# An antibody Fv against ATP synthase subunit delta

The starting design was an antibody Fv modelled against a largely helical surface of ATP synthase subunit delta from Flavobacterium. Every structure and outcome here was computed, and none was measured at the bench.

Target sequence: MSGTRATIRYAKAFLDLAISAGNEPEVYKDMALISSTINSNEELSSFIQNPTISVSLKQSALTEVFASATGLTKSLFRLLFENKRFEILADIVSQYVLMSDENNGFQVVTVTTAIAMDAVLEAKVSDKIKEFSDKKITIVNTIDPAIIGGFILRIGDKEYNASVANRLQVLKRELSN

Starting design: VH: EVQLVESGGGLVKPGGSLKLSCAASGFTFSNIWMSWVRQTPEKRLEWVATINKNGSSTSYPDSVKGRFTISRDNAKNTLYLQMSSLRSEDTAMYYCARGSSIFAYWGQGTLVTVSS VL: DIEMTQSHKFMSTSVGDRVSITCKASQDIGISVAWYQQKPGQSPKLLLYSVFPPLTGVPDRFTGSGSGTDFTFTISSVNAEDLAVYYCQQSDSTPWTFGGGTKVEIK

Computed backbone of the complex, before any changes:
């Protein structure tokens, strides 16, 4: 099952609670830490997703790994334990961070690259983004080798295509006549 | 501990204006979304306005949009509600509340009466 | 606007009894329901939000359930201090709207 709608609703509800309780900054740090830890640790990600591992063991492991997390964050773990839904944890924390960034006025920018961005490409992308927005930026990088090189920026409903694939297609059209 | 203290309520004629204030203490005010919620004489609760941390985004229901303006002064830890073109149906206890869409902390309220 | 309907304006109960208050949303709001208690002479107090455990300082006897359009607030064993009006509220889409309230009276 795609959990996109369900995970968005869980993340929104948890963000609303954190905002109202007044500890949203501390919860945000927890959500970001959980997200980055799962994304950088394939063994942890596989552990969480494995349906043969007991929900009790998953809760124990996560509580130990994130022992310094806020009480509110630990109540999210308890909720997922009770509902036997730890497999959606990574998506919930990702959505929480994205929603919180949007609420704080950060502009979400999608960057498509042929390979993972290095520091030089990141700088070029950042400079180009400044032409479209003066807001603080959250970058979501998608890798698509089909663009060959360069990058594609998507900011809201606007797109800037500086890919090699696009340039070759434009050149092909110019030469066909 | 969290404290929210509203002031500025009173009696005003239809078409008049009034500015409410809410003094906040016991938390970092500039990190928190704030709202106004009112309770009518019939005891109905109605959301009135929400403002984000830095005041760059505000929202209102259609019933008050264009007549009410929420604002904040983070240096003074104070939330405001400027009300204009007041109507009799705006008569209510006005609560300052912490939160954007749900409200965990409420002040004691300030009474606004709109009557000719 | 999403209308939140609490069909019972009053409920009478006795100390120690279980009481359940219902709230119906005019459209699917997922899990985005909050429950407030307002005791006489006091401002509302948030007790429960969504499927999360009760907030700090809220007794475990208060629970909420439901999703979609039908929601239930339950007091498992009523105390004398639970004399109050209870409101549901949806937080799925603006404008944020409240139910009309259900007054719990203690016999």
């Amino acid at each position: 099952m795609s959990g996109t709608r369900a995970t968005i609703r869980y993340a929104k509800a948890f963000l609303d609670l954190a905002i109202s309780a007044g500890n949203e900054p501390e919860v945000y740090k927890d959500m970001a830490l959980i997200s980055s830890t799962i994304n950088s640790n394939e063994e942890l990600s596989s552990f969480i997703q494995n349906p043969t591992i007991s929900v009790s063991l998953k809760q124990s492991a996560l509580t130990e790994v994130f022992a310094s997390a806020t009480g509110l964050t630990k109540s999210l773990f308890r909720l997922l334990f009770e509902n036997k839904r730890f497999e959606i944890l990574a998506d919930i924390v990702s959505q929480y961070v994205l929603m919180s960034d949007e609420n704080n006025g950060f502009q979400v920018v999608t960057v498509t690259t042929a390979i993972a961005m290095d520091a030089v490409l990141e700088a070029k992308v950042s400079d180009k983004i400044k032409e479209f927005s003066d807001k603080k930026i959250t970058i979501v990088n998608t890798i698509d080798p089909a663009i060959i090189g360069g990058f594609i920026l998507r900011i809201g409903d606007k797109e800037y295509n500086a890919s090699v694939a696009n340039r070759l297609q434009v050149l092909k059209r110019e030469l066909s006549n | 501990e969290v404290q929210l203290v509203e002031s500025g309520g009173g009696l005003v004629k239809p078409g008049g204006s009034l500015k409410l204030s809410c003094a906040a203490s016991g938390f970092t005010f500039s990190n928190i979304w704030m709202s106004w919620v009112r309770q009518t004489p019939e005891k109905r609760l109605e959301w009135v306005a929400t403002i984000n941390k830095n005041g760059s985004s505000t929202s209102y229901p259609d019933s008050v949009k264009g007549r009410f303006t929420i604002s904040r002064d983070n240096a003074k830890n104070t939330l405001y509600l400027q009300m204009s073109s007041l109507r009799s149906e705006d008569t209510a206890m006005y609560y300052c509340a912490r939160g954007s869409s749900i409200f965990a902390y409420w002040g004691q309220g300030t009474l606004v009466t709109v009557s000719s | 606007d999403i209308e939140m309907t609490q069909s019972h304006k009053f409920m009478s109960t006795s100390v120690g009894d279980r009481v359940s208050i219902t709230c119906k949303a005019s459209q699917d709001i997922g899990i985005s329901v909050a429950w407030y208690q307002q005791k006489p002479g006091q401002s509302p107090k948030l007790l429960l939000y969504s499927v999360f455990p009760p907030l700090t300082g809220v007794p475990d006897r208060f629970t909420g359930s439901g999703s979609g359009t039908d929601f239930t607030f339950t007091i498992s064993s009523v105390n004398a201090e639970d004399l109050a009006v209870y409101y549901c509220q949806q937080s799925d889409s603006t404008p944020w709207t409240f139910g009309g309230g259900t007054k719990v009276e203690i016999k």

Binder residues carry H: for the heavy chain or L: for the light chain, and target residues have no prefix. Numbering runs sequentially along each chain and follows no antibody scheme.

The light chain lay along the target from R9 to L17. L:D28 and L:D92 formed salt bridges with R9, L:I31 rested on Y10, and the backbone of L:S91 hydrogen-bonded to K12. L:Y49, L:V51, L:F52 and L:L55 together covered a nonpolar patch made of A13, F14, L17 and L79.

Heavy CDR3 met D16, L17, S20 and A21. Beyond it, heavy CDR1 touched I19, G22, P25 and N103, and H:K53 paired with E24. Each mutant was compared with the parent sequence, meaning the best design at that point.

## The light chain along Y10 to D16

For L:I31V, the predicted result was binding on a par with the parent sequence. Isoleucine in this CDR1 position had leaned on Y10, whereas the shorter valine made no consistent contact. The salt bridge from L:D28 to R9 also disappeared, while H:R98 gained a backbone hydrogen bond to S20 and H:Y105 met A21. These changes may have offset one another, and the substitution was not kept.

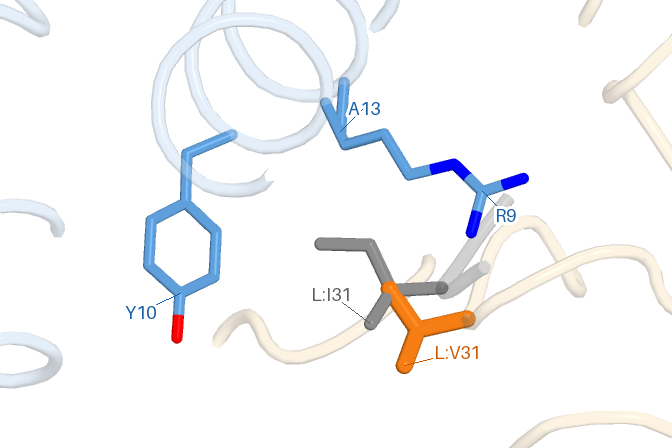
L:I31V beside target R9, Y10 and A13, with the old side chain in gray, the new one in orange and the target residues in blue. The close-ups each come from a single predicted structure, whose polar contacts are dashed; only those that persist from model to model count as bonds in the text.

The modelled interaction of the L:S50R mutant lost a great deal of strength against the parent sequence. This CDR2 serine had only grazed A13, and with arginine the binder could not be placed reliably. A long, charged side chain may not have fitted so close to the helix, though there was no dependable structure to confirm this. Serine stayed.

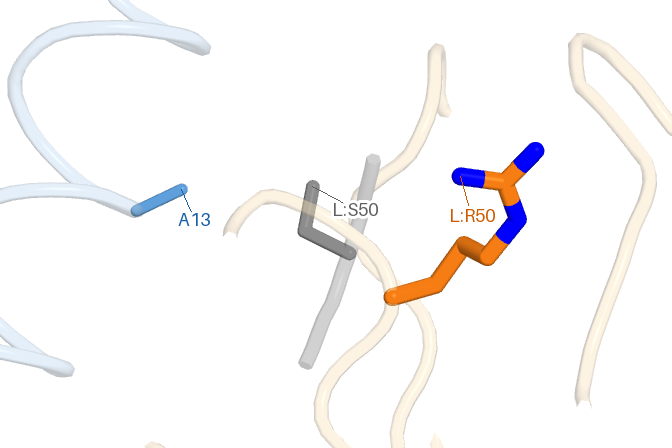
L:S50R shown with target A13.

Carrying L:S91F, the binder was predicted to bind far worse than the parent sequence. The CDR3 serine had hydrogen-bonded to K12 through its backbone, and the mutant gave no trustworthy complex. Phenylalanine has the same backbone groups, so the likelier trouble was its ring crowding the site or shifting the loop. The substitution was dropped.

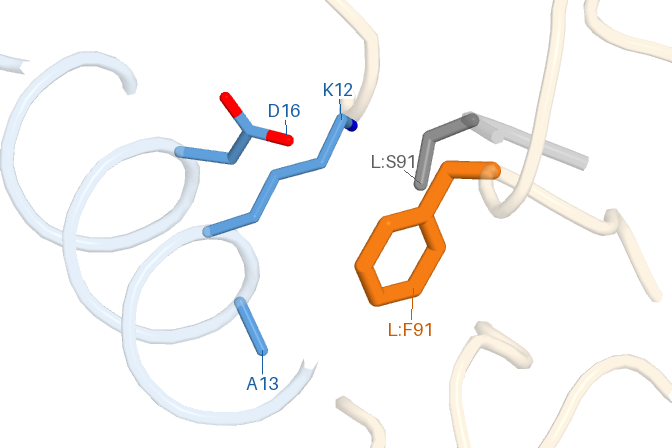
L:S91F shown with target K12, A13 and D16.

## The heavy chain at G22 and the light chain at F14

The model suggested that H:I32V had little effect on recognition of the target. Valine sat against G22 as isoleucine had, so the extra carbon of isoleucine seemed unnecessary at this CDR1 position. The parent sequence was left unchanged.

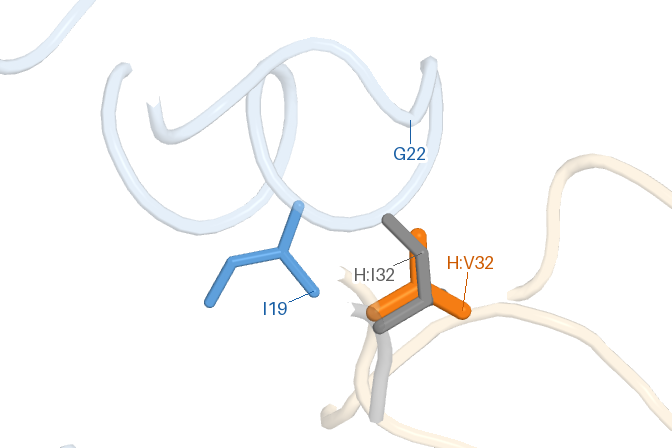
H:I32V shown with target I19 and G22.

L:F52Y was expected to leave the binder less able to bind than the parent sequence. Phenylalanine had nestled among A13, F14, L17 and L79, but with tyrosine the binder's placement became uncertain. The added hydroxyl probably brought unwelcome length and polarity to a nonpolar patch, since burying such a group costs energy unless it finds a partner. Tyrosine was not carried forward.

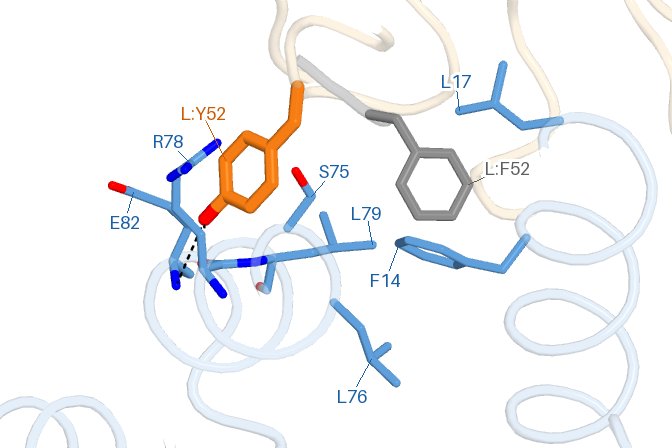
L:F52Y shown with target F14, L17, S75, L79 and nearby residues.

## The charged residues R9, K12 and D16

Computed binding for L:I29D came out level with the parent sequence. Isoleucine had only brushed R9, and aspartate did no more. An acid near an arginine can form a salt bridge, but its side chain must also point the right way, and none formed here. Isoleucine was retained.

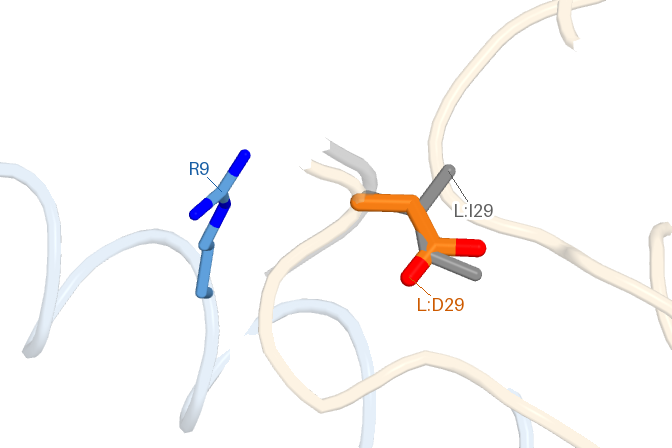
L:I29D shown with target R9.

The predicted interaction of the H:S101Y mutant kept about the strength of the parent sequence. This CDR3 serine had hydrogen-bonded to D16, whereas tyrosine lay against K12 and D16. Elsewhere, L:D92 lost its salt bridge with R9. The new packing appeared to balance the lost polar contacts, and serine stayed.

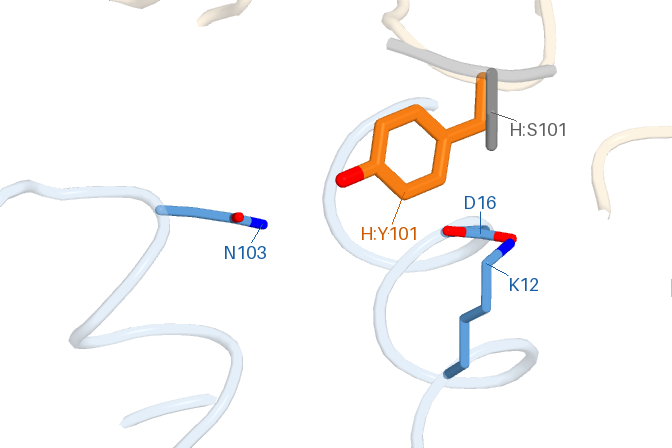
H:S101Y shown with target K12, D16 and N103.

With L:S32L, the binder was predicted to bind better than the parent sequence. Serine at this CDR1 position had made no lasting contact, while leucine reached R9 and A13. H:S101 also gained a hydrogen bond to K12, and the backbone of L:D28 gained one to R9.

Leucine suits both the methyl group of alanine and the hydrocarbon stem of arginine, so it probably filled unused space and steadied the polar contacts around it. L:S32L became part of the parent sequence.

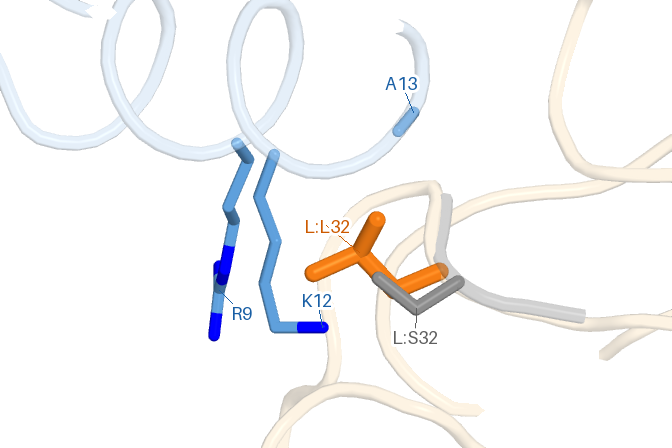
L:S32L shown with target R9, K12 and A13.

The model indicated that L:S91L severely hindered recognition of the target. Where the serine backbone had bonded to K12, the mutant yielded no reliable arrangement to inspect. Leucine fared like phenylalanine, which pointed to bulk or loss of the serine hydroxyl more than to anything peculiar to a ring. It was discarded.

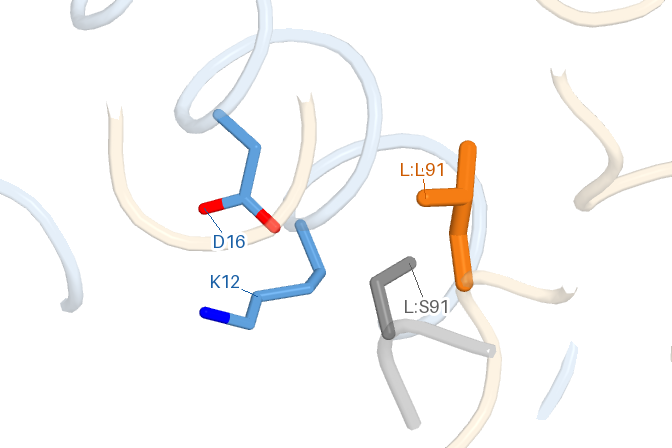
L:S91L shown with target K12 and D16.

## The stretch from L17 to G22

L:P54F was expected to leave the binder about as able to bind as the parent sequence. Proline had lacked any consistent contact, and phenylalanine spread over L17, S20 and A21. H:I102 and L:Y49 also gained packing against L17.

In exchange, L:V51 came away from Y10 and L79, and L:F52 from A13. Light CDR2 seemed to have traded contact at one end for contact at the other, and proline was kept.

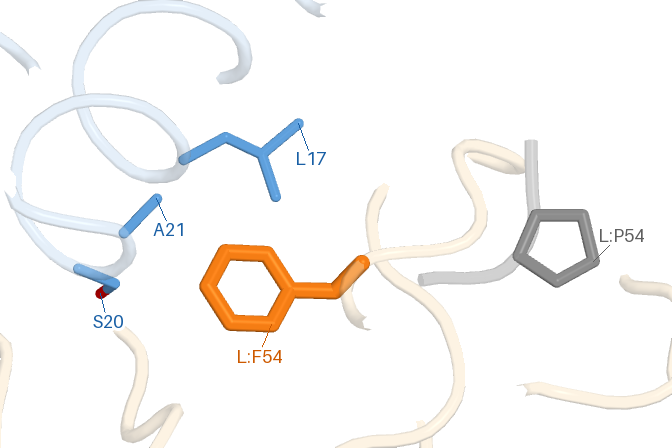
L:P54F shown with target L17, S20 and A21, with the earlier binder superimposed on the new pose.

For H:I32Q, the calculation gave binding much like that of the parent sequence. Glutamine preserved the packing against G22 and added a hydrogen bond to its backbone. That bond may only have replaced one with water. With isoleucine, valine and glutamine all faring alike, the position looked tolerant, and it was left as isoleucine.

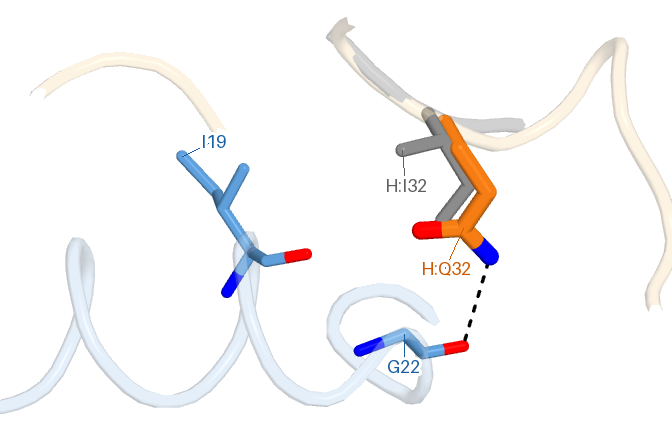
H:I32Q shown with target I19 and G22.

## Light CDR3 and CDR2 at K12, F14 and L79

The modelled interaction of the L:S91R mutant was far weaker than that of the parent sequence. No credible complex emerged, so the fate of the backbone bond to K12 could not be followed. Repulsion from K12 may have contributed, but charge could not explain the similar losses with phenylalanine and leucine. The simplest inference was that the position needed a small side chain, or serine itself. Arginine was rejected.

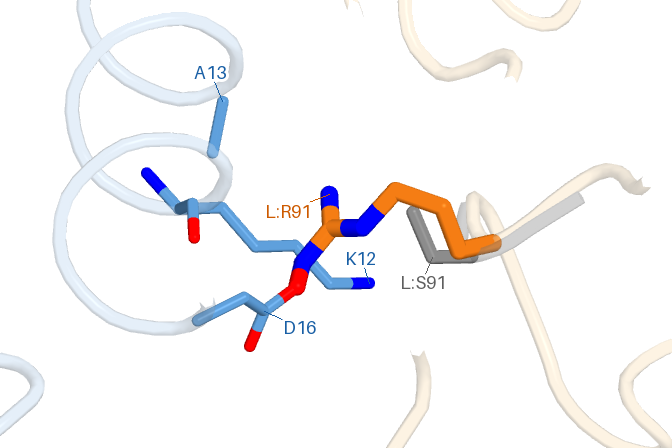
L:S91R shown with target K12, A13 and D16.

Carrying L:F52L, the binder was computed to bind better than the parent sequence. Phenylalanine had touched A13, F14, L17 and L79, whereas leucine kept only F14, and H:I102 gained packing against L17. These contacts alone did not explain the gain. A smaller nonpolar side chain may have let the binder settle more comfortably, which would also fit the loss with the larger, more polar tyrosine. L:F52L joined L:S32L in the parent sequence.

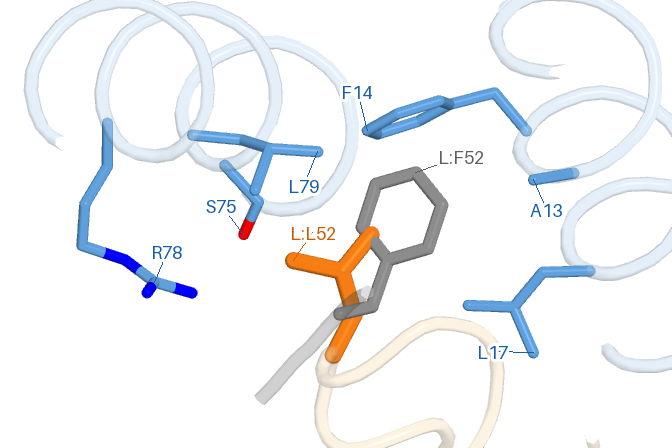
L:F52L shown with target A13, F14, L17, S75, R78 and L79.

The model suggested that L:V51Y enhanced recognition of the target over the parent sequence. Tyrosine lay against L79 as valine had, perhaps offering it a broader surface, and L:Y49 gained packing against L17.

The heavy chain's contacts changed too. H:W33 went from packing against N103 to hydrogen-bonding with it, H:K53 exchanged its E24 salt bridge for a hydrogen bond to the N103 backbone, and H:R98 lost its bond to the A21 backbone. The benefit may therefore have come partly from a reseating of the whole Fv. The substitution was kept.

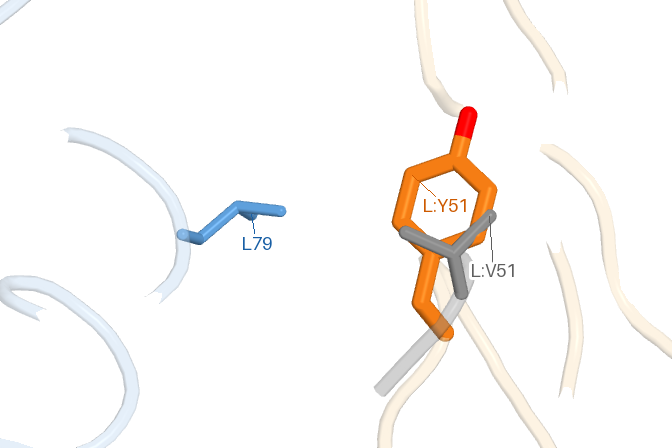
L:V51Y shown with target L79.

## The whole interface

The best design overall was L:S32L + L:V51Y + L:F52L. It was predicted to bind far better than the starting design, and its interface was modelled with confidence.

Final design: VH: EVQLVESGGGLVKPGGSLKLSCAASGFTFSNIWMSWVRQTPEKRLEWVATINKNGSSTSYPDSVKGRFTISRDNAKNTLYLQMSSLRSEDTAMYYCARGSSIFAYWGQGTLVTVSS VL: DIEMTQSHKFMSTSVGDRVSITCKASQDIGILVAWYQQKPGQSPKLLLYSYLPPLTGVPDRFTGSGSGTDFTFTISSVNAEDLAVYYCQQSDSTPWTFGGGTKVEIK

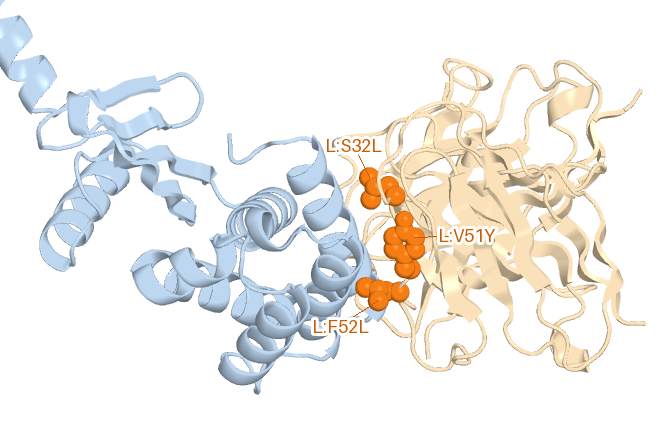
The final complex, with the target in pale blue, the binder in pale orange and the side chains that differ from the start as orange spheres.

The predictions favored a nonpolar and aromatic light-chain surface. That meant leucine at L:32 against R9, K12 and A13, tyrosine at L:51 against L79, and leucine at L:52, which in the final complex touched F14, L17 and S75. Alongside them, L:Y49 covered A13, D16 and L17, L:I31 met Y10, and L:P54 met L17. H:I102 and H:A104 extended the packing to D16 and S20.

Polar partners accompanied this surface. The acids L:D28 and L:D92 paired with R9, H:S101 hydrogen-bonded to K12 and D16, and L:Y49 also bonded to D16. H:W33 bonded to N103, and H:K53 to N104 and the N103 backbone. Of these residues only H:S101 was varied, so the case for the others rested on their modelled contacts.

The predictions disfavored large side chains at L:91, arginine at L:50 and tyrosine at L:52, and were largely indifferent to the substitutions tried at L:29, L:31, L:54, H:32 and H:101. Overall they favored keeping serine at L:50 and L:91, and placing suitably sized nonpolar or aromatic side chains against A13, F14 and L79.